Client: The target is ribosomal RNA large subunit methyltransferase H from Alphaproteobacteria.

Target sequence: MCEAMEIVIKALGKEKSREIKQLAQEYLIRTRWHISVIEHELNKNLSENEQKLQEGKWLMSNIPDNTFIYVLDEKGKQYTSHEFSGSLVKNQSIYKNIYFLIGGAFGLSEEVKQKANTLIAFGKMTFPHKLVRLMLVEQLYRAYSIVNGHPYHK

Starting minibinder: DDDDDDDDDDDDDDADYLLNAVFHFPKPSRAMYDRIKEVIRAVKRRYPGLKFKLKDSEDGEWYVTMMYAKDGDPYDDDDEEVVLEVREYFRKLR

The two are predicted to dock like this:
């Protein structure tokens, strides 16, 4: 029997919108993969560059061995929904853990980008980082639906 | 005095809580149900800032949502270590 996919999302910023939390929750519950969301917010009077560095250190911390790391970046690789689901399935067959790293409002340090196994983007437009998080959660449900033949994806 | 009604938290949701993780279980046996409640009780004693809800889905599958309480400052805790530890507890039940 196939093991369920183990996914961790590490993201800067804490979502405070009730409506966005409810929508994210609906997708997470419908996705029968094991998904955890870990949020972090720096308490600071840091310059933009210092904040990016400290956020990057947190994003890269405590990642287990045997993990495939997706990093969300505007200049990353763009996938179709079928390509994304295929990437997840392939990597689940090789790695024990899949991580997604989402930076904060100031973007990612170069060290985080270099840590990635792949950089991914949802298109060429710029989105707020908390909206990217919601979009990722929806895209994970869509990928789940494709893998399992659920009619959600059309 | 304290804990028989607290196997999972109230459905009276506080919308300010962040959903940390969702754990899915195939339609559980009574023994698995009891074990899930034991894990929730033990974890809440160790990590009192966590809240859990145990609900059934439309297809007879059960899921547990784990949420971090808004009142704590969860970034002061090591959220990743807590989340990964709780994931392992539930993984062992399956």
């Amino acid at each position: 029997m196939c093991e369920a996919m183990e996914i961790v999302i590490k993201a800067l910023g804490k979502e405070k919108s009730r409506e966005i939390k409810q929508l994210a929750q609906e997708y997470l519950i419908r996705t029968r993969w094991h998904i955890s969301v870990i949020e972090h917010e720096l308490n600071k009077n840091l310059s933009e560059n210092e904040q990016k560095l400290q956020e990057g250190k947190w994003l890269m911390s405590n990642i287990p061995d045997n993990t495939f790391i997706y990093v969300l970046d505007e200049k990353g690789k763009q996938y179709t929904s079928h390509e994304f689901s295929g990437s997840l399935v392939k990597n689940q067959s090789i790695y024990k853990n899949i991580y997604f790293l989402i930076g904060g409002a100031f973007g990612l340090s170069e060290e985080v980008k270099q840590k990635a196994n792949t950089l991914i983007a949802f298109g060429k437009m710029t989105f707020p980082h908390k909206l990217v998080r919601l979009m990722l959660v929806e895209q994970l449900y869509r990928a789940y639906s494709i893998v399992n033949g659920h009619p959600y994806h059309k | 005095d304290d804990d028989d009604d607290d196997d999972d938290d109230d459905d009276d949701d506080d919308a300010d809580y962040l959903l940390n993780a969702v754990f899915h279980f195939p339609k559980p046996s009574r023994a698995m149900y009891d074990r899930i409640k034991e894990v929730i009780r033990a974890v809440k004693r160790r990590y009192p800032g966590l809240k859990f809800k145990l609900k059934d889905s439309e297809d007879g599958e059960w899921y547990v949502t784990m949420m971090y309480a808004k009142d704590g400052d969860p970034y002061d805790d090591d959220d990743e270590e807590v989340v990964l530890e709780v994931r392992e507890y539930f993984r062992k039940l399956r």

Consultant: Every structure and outcome here is a computed prediction, not a laboratory measurement.

Client: What's the likely effect of A21S in the binder?

Consultant: Likely a gain in binding. Alanine in the first strand only rests against target S36. Serine keeps that contact and adds a hydrogen bond, which probably explains the gain. This variant becomes the running best.

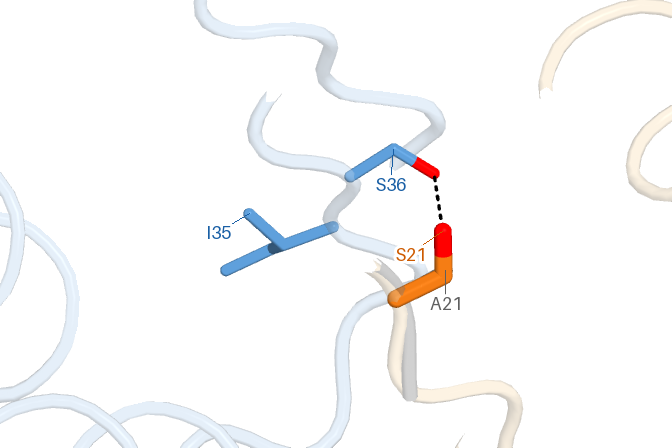
A21S near target I35 and S36, with the old side chain gray, the new one orange and target residues blue. Here and below, any dashes link polar atoms that lie close in one sampled model; only those that persist from model to model count as bonds in the text.

Client: Claim: adding A15D, N20L, T65I and K70L makes a better binder. Agree or disagree?

Consultant: Agree, it's predicted to bind better. The loop aspartate gains a salt bridge to target R18, and L20 preserves the backbone pairing with target V37. Position 65 loses its contact with target I29, and L70 has no steady partner. No swap can take sole credit, and all four carry forward.

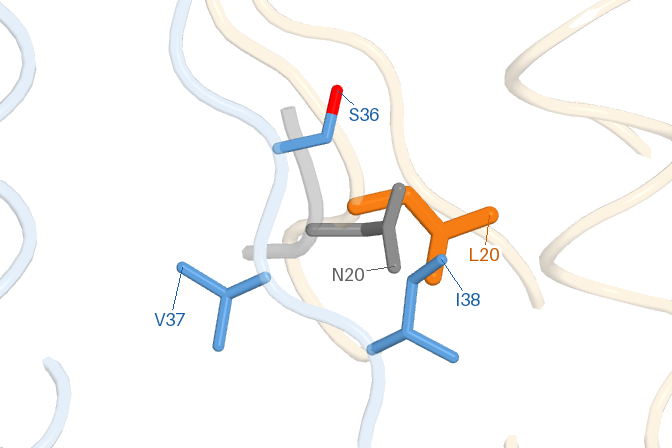
N20L beside target S36, V37 and I38.

Client: Does Y68R improve affinity?

Consultant: No, predicted affinity drops. The third-strand tyrosine hydrogen-bonds to target Q25. Arginine gives that up and brings positive charge near target K14, both plausible costs.

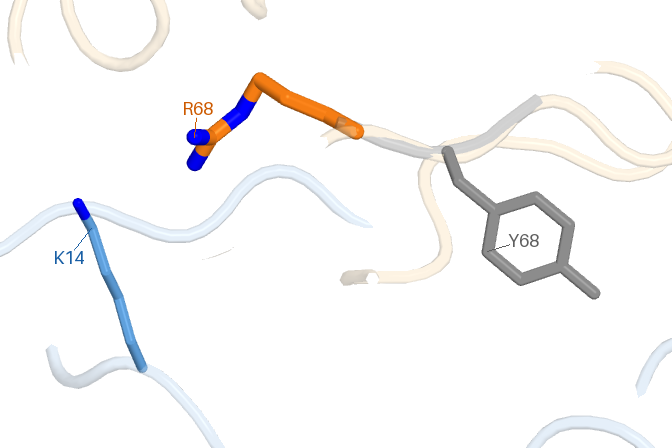
Y68R near target K14, with the old binder laid onto the new pose.

Client: What's the likely effect of H24D, D59I, D79F and R94K?

Consultant: Likely a large loss in binding. Binder H24 hydrogen-bonds to the backbone of target I29, T31 and W33. Aspartate trades those bonds for a salt bridge to target R32, while I59 loses its own bridge to that arginine. F79 finds no partner, and K94 keeps target E6 but loses E3. The lost histidine bonds may matter, though they aren't tested alone.

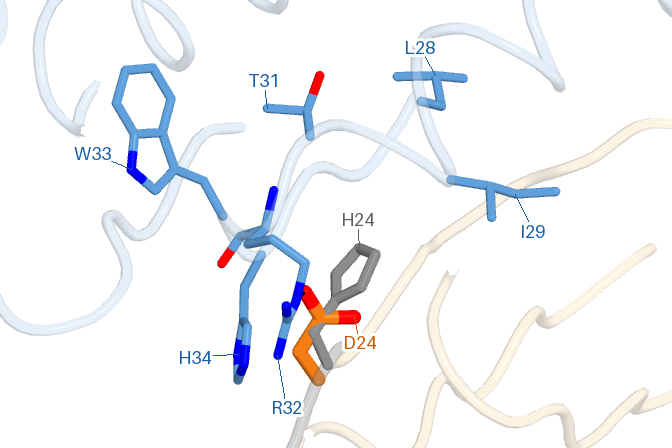
H24D among target L28, I29 and T31 through H34.

Client: Claim: the D5N variant beats the running best. Agree or disagree?

Consultant: Disagree; it's predicted to be about equal. Neither side chain in this loop near the binder's N-terminus steadily touches the target. The running best stays.

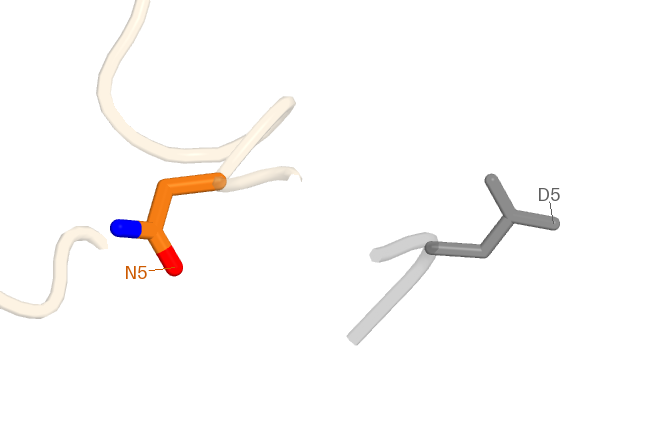
D5N, with the old binder laid onto the new pose and no target residue close enough to draw.

Client: Does D79K improve affinity?

Consultant: No, modelled affinity is steady. This second-helix aspartate only grazes target I38, and lysine makes no lasting contact, so the charge seems unimportant here. The swap isn't kept.

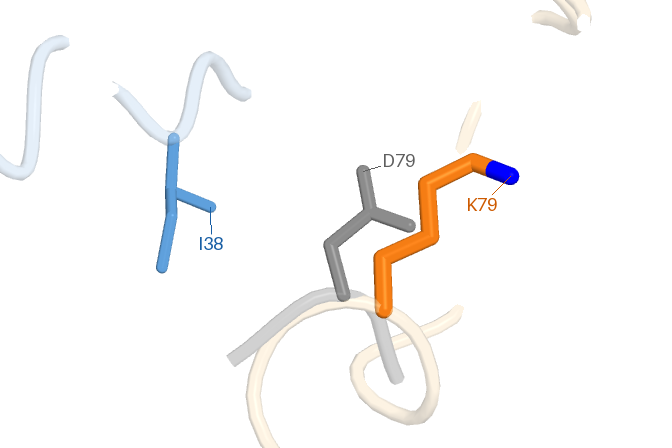
D79K near target I38.

Client: What's the likely effect of S21A?

Consultant: Likely a loss in binding. Alanine still touches target S36 but cannot hydrogen-bond through its side chain. The reversal supports the idea that the serine hydroxyl is useful.

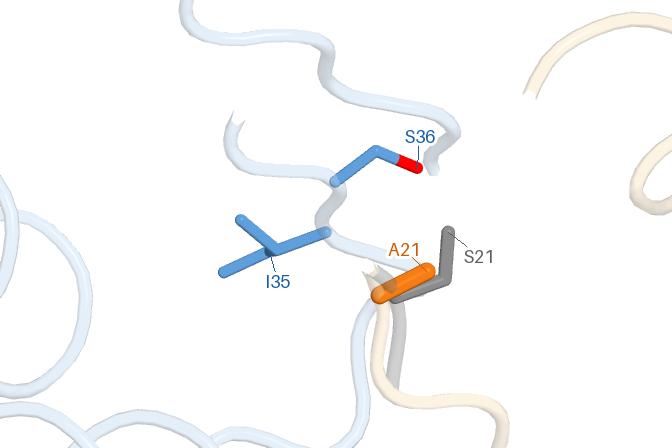
S21A beside target I35 and S36.

Client: Claim: V22F, H24G, E80S and L84M together beat the running best. Agree or disagree?

Consultant: Disagree; the variant is predicted to bind worse. F22 retains valine's contacts with target L28 and I29, and M84 still meets target P64. However, glycine removes the histidine's side-chain bonds, and S80 loses target K10, I38 and Y99. Either loss could be responsible.

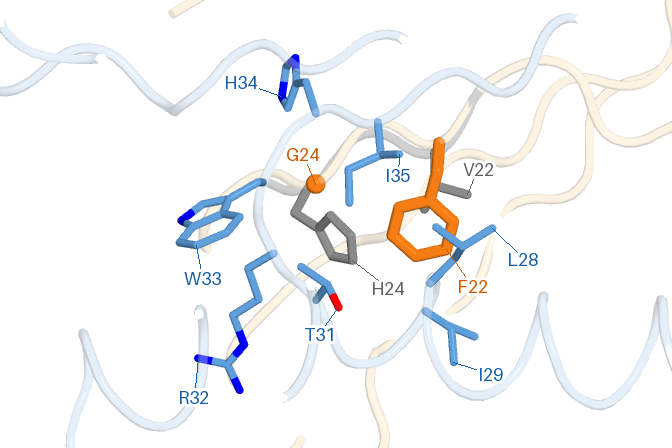
V22F and H24G beside target L28, I29 and T31 through I35.

Client: Does R87D improve affinity?

Consultant: No, computed affinity drops. From the second helix, arginine forms a salt bridge with target E6 and hydrogen-bonds to target S36 and the backbone of I7 and H34. Aspartate loses that network and probably repels E6.

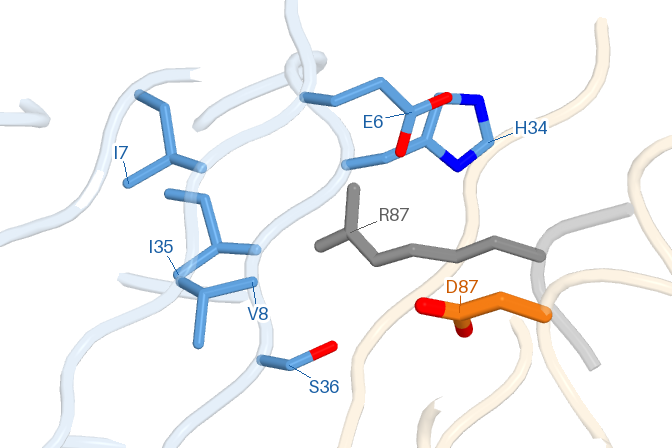
R87D near target E6, I7, V8 and H34 through S36.

Client: What's the likely effect of R94E?

Consultant: Likely no real change. The binder's last residue loses salt bridges to target E3 and E6 and a hydrogen bond to H34, and now puts negative charge near E6. The contacts don't explain this tolerance, though a chain end may be mobile. R94 stays.

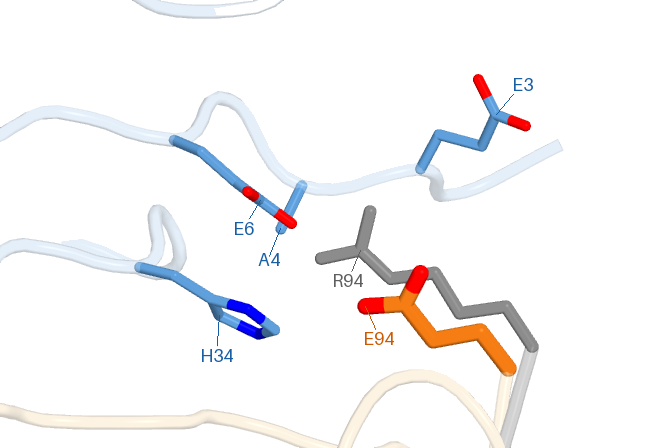
R94E near target E3, A4, E6 and H34.

Client: Claim: the D59W variant is a better binder than the running best. Agree or disagree?

Consultant: Disagree; it's expected to bind worse. The loop aspartate pairs with target R32, whereas tryptophan only brushes it. Aromatic bulk seems a poor replacement for that salt bridge.

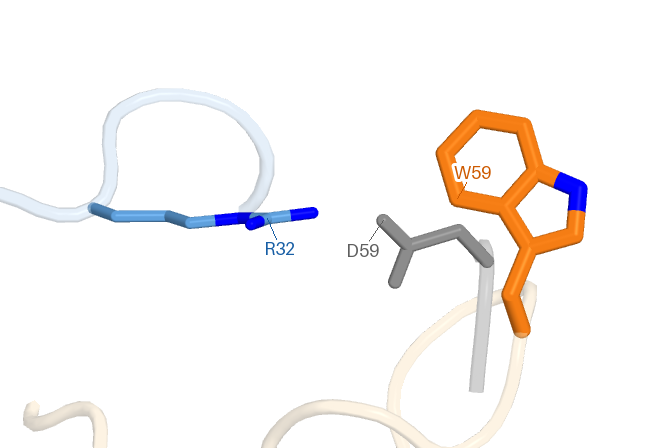
D59W beside target R32.

Client: Do D15M, S21T, D71V and R91D together improve affinity?

Consultant: No, predicted affinity drops. Threonine keeps the hydrogen bond to target S36. But M15 loses the salt bridge to target R18, V71 loses those to K14 and K16, and D91 turns attraction to E6 into likely repulsion. The lost charge pairs are plausible causes, with none isolated.

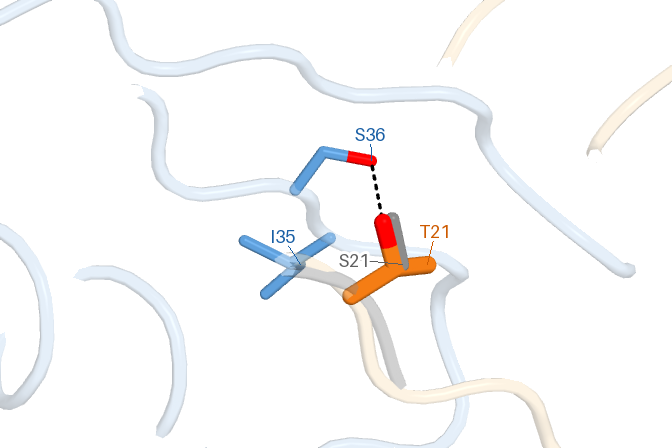
S21T beside target I35 and S36.

Client: What's the likely effect of V22L, D59E, D76G and E80R?

Consultant: Likely a large loss in binding. The variant can't be placed reliably, so its contacts are unknown. In the running best, D76 pairs with target K14 and E80 with target K10. Removing one acid and making the other positive could plausibly hurt.

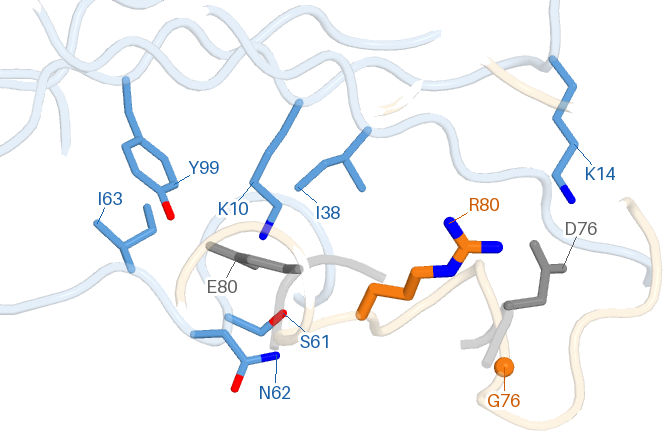
E80R and D76G laid onto the earlier design's pose, with target residues including K10, K14, I38 and Y99.

Client: Claim: V22A, D59N, D77Y and E80W together beat the running best. Agree or disagree?

Consultant: Disagree; the variant is predicted to bind far worse, and its position on the target is uncertain. The swaps shrink the valine facing target L28 and I29 and remove the acids paired with target R32 and K10. Binder D77 has no steady contact to lose. The blame can't be apportioned.

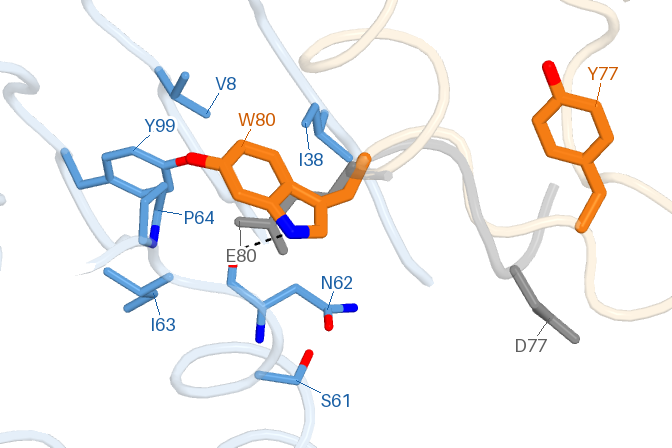
E80W and D77Y, with target residues including V8, I38, N62 and Y99.

Client: Does E80D improve affinity?

Consultant: Yes, predicted affinity improves. The shorter acid in the second helix keeps the salt bridge to target K10 and contact with I38 and N62. It exchanges a hydrogen bond to target Y99 for bonds to S61 and N62, suggesting a better fit against that loop. This is the new running best.

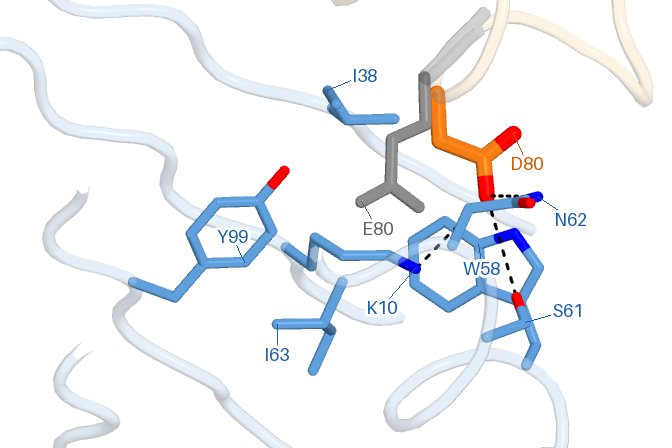
E80D among target residues including K10, I38, S61, N62 and Y99.

Client: What's the likely effect of D11A, V22A, D79E and L84F?

Consultant: Likely a loss in binding. A22 keeps its backbone pairing with target I35 but no longer reaches I29, and F84 keeps target P64 but loses N62. Positions 11 and 79 have little contact either way. Poorer packing may be the cause.

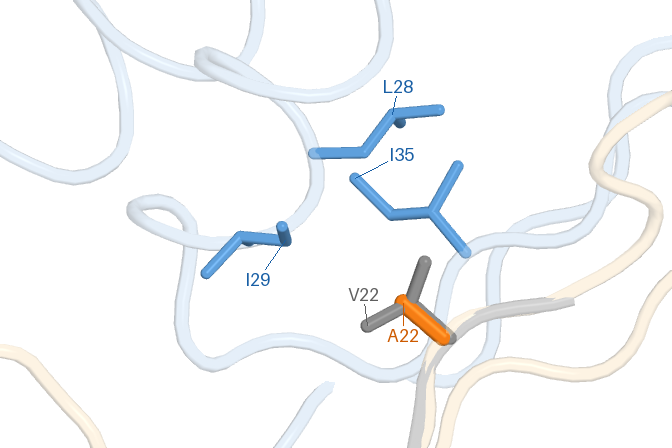
V22A near target L28, I29 and I35.

Client: Claim: S21V, E58D, W62E and R87K together beat the running best. Agree or disagree?

Consultant: Disagree; the variant is predicted to bind far worse. Valine loses the hydrogen bond to target S36. Lysine still reaches target E6 and S36 but drops arginine's bonds to the target backbone. E62 gains a salt bridge to target R32, and D58 loses only a faint contact. The missing hydrogen bonds may contribute, but the swaps can't be separated.

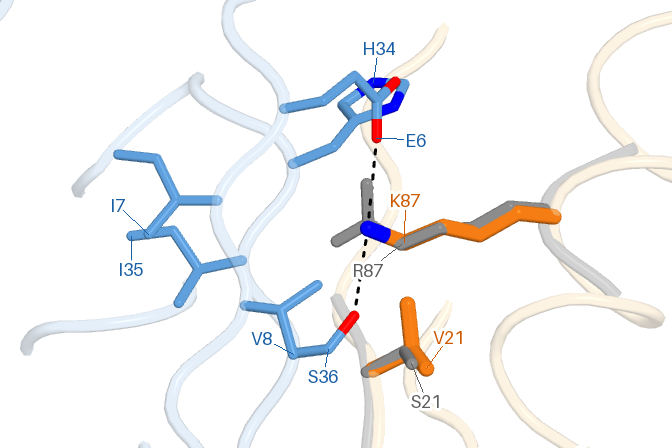
R87K and S21V near target E6, I7, V8 and H34 through S36.

Client: Which design is best overall?

Consultant: The one carrying A15D, N20L, A21S, T65I, K70L and E80D. It has a confidently modelled interface and is predicted to bind far better than the start.

Final sequence: DDDDDDDDDDDDDDDDYLLLSVFHFPKPSRAMYDRIKEVIRAVKRRYPGLKFKLKDSEDGEWYVIMMYALDGDPYDDDDDEVVLEVREYFRKLR

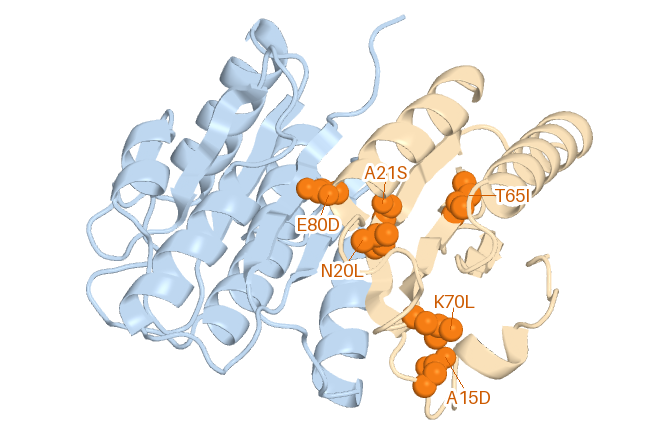
The final complex, with the target pale blue, the binder pale orange and side chains that differ from the start as orange spheres.

Client: What does this target want from a binder?

Consultant: The predictions favor a strand whose backbone, at binder positions 20 and 22, pairs with target V37 and I35. Single swaps support serine at binder 21 for target S36, aspartate at 59 for R32, tyrosine at 68 for Q25, aspartate at 80 for K10, S61 and N62, and arginine at 87 for E6 and the nearby backbone.

Combined swaps suggest, less firmly, keeping binder V22 and H24 against target I29 and its adjoining loop, and acids at binder 71 and 76 for target K14 and K16. Binder positions 5, 79 and 94 tolerate their individual swaps.

The predictions disfavor arginine at binder 68, an acid at 87, tryptophan at 59, and removing the hydroxyl at 21 or the negative charge at 80.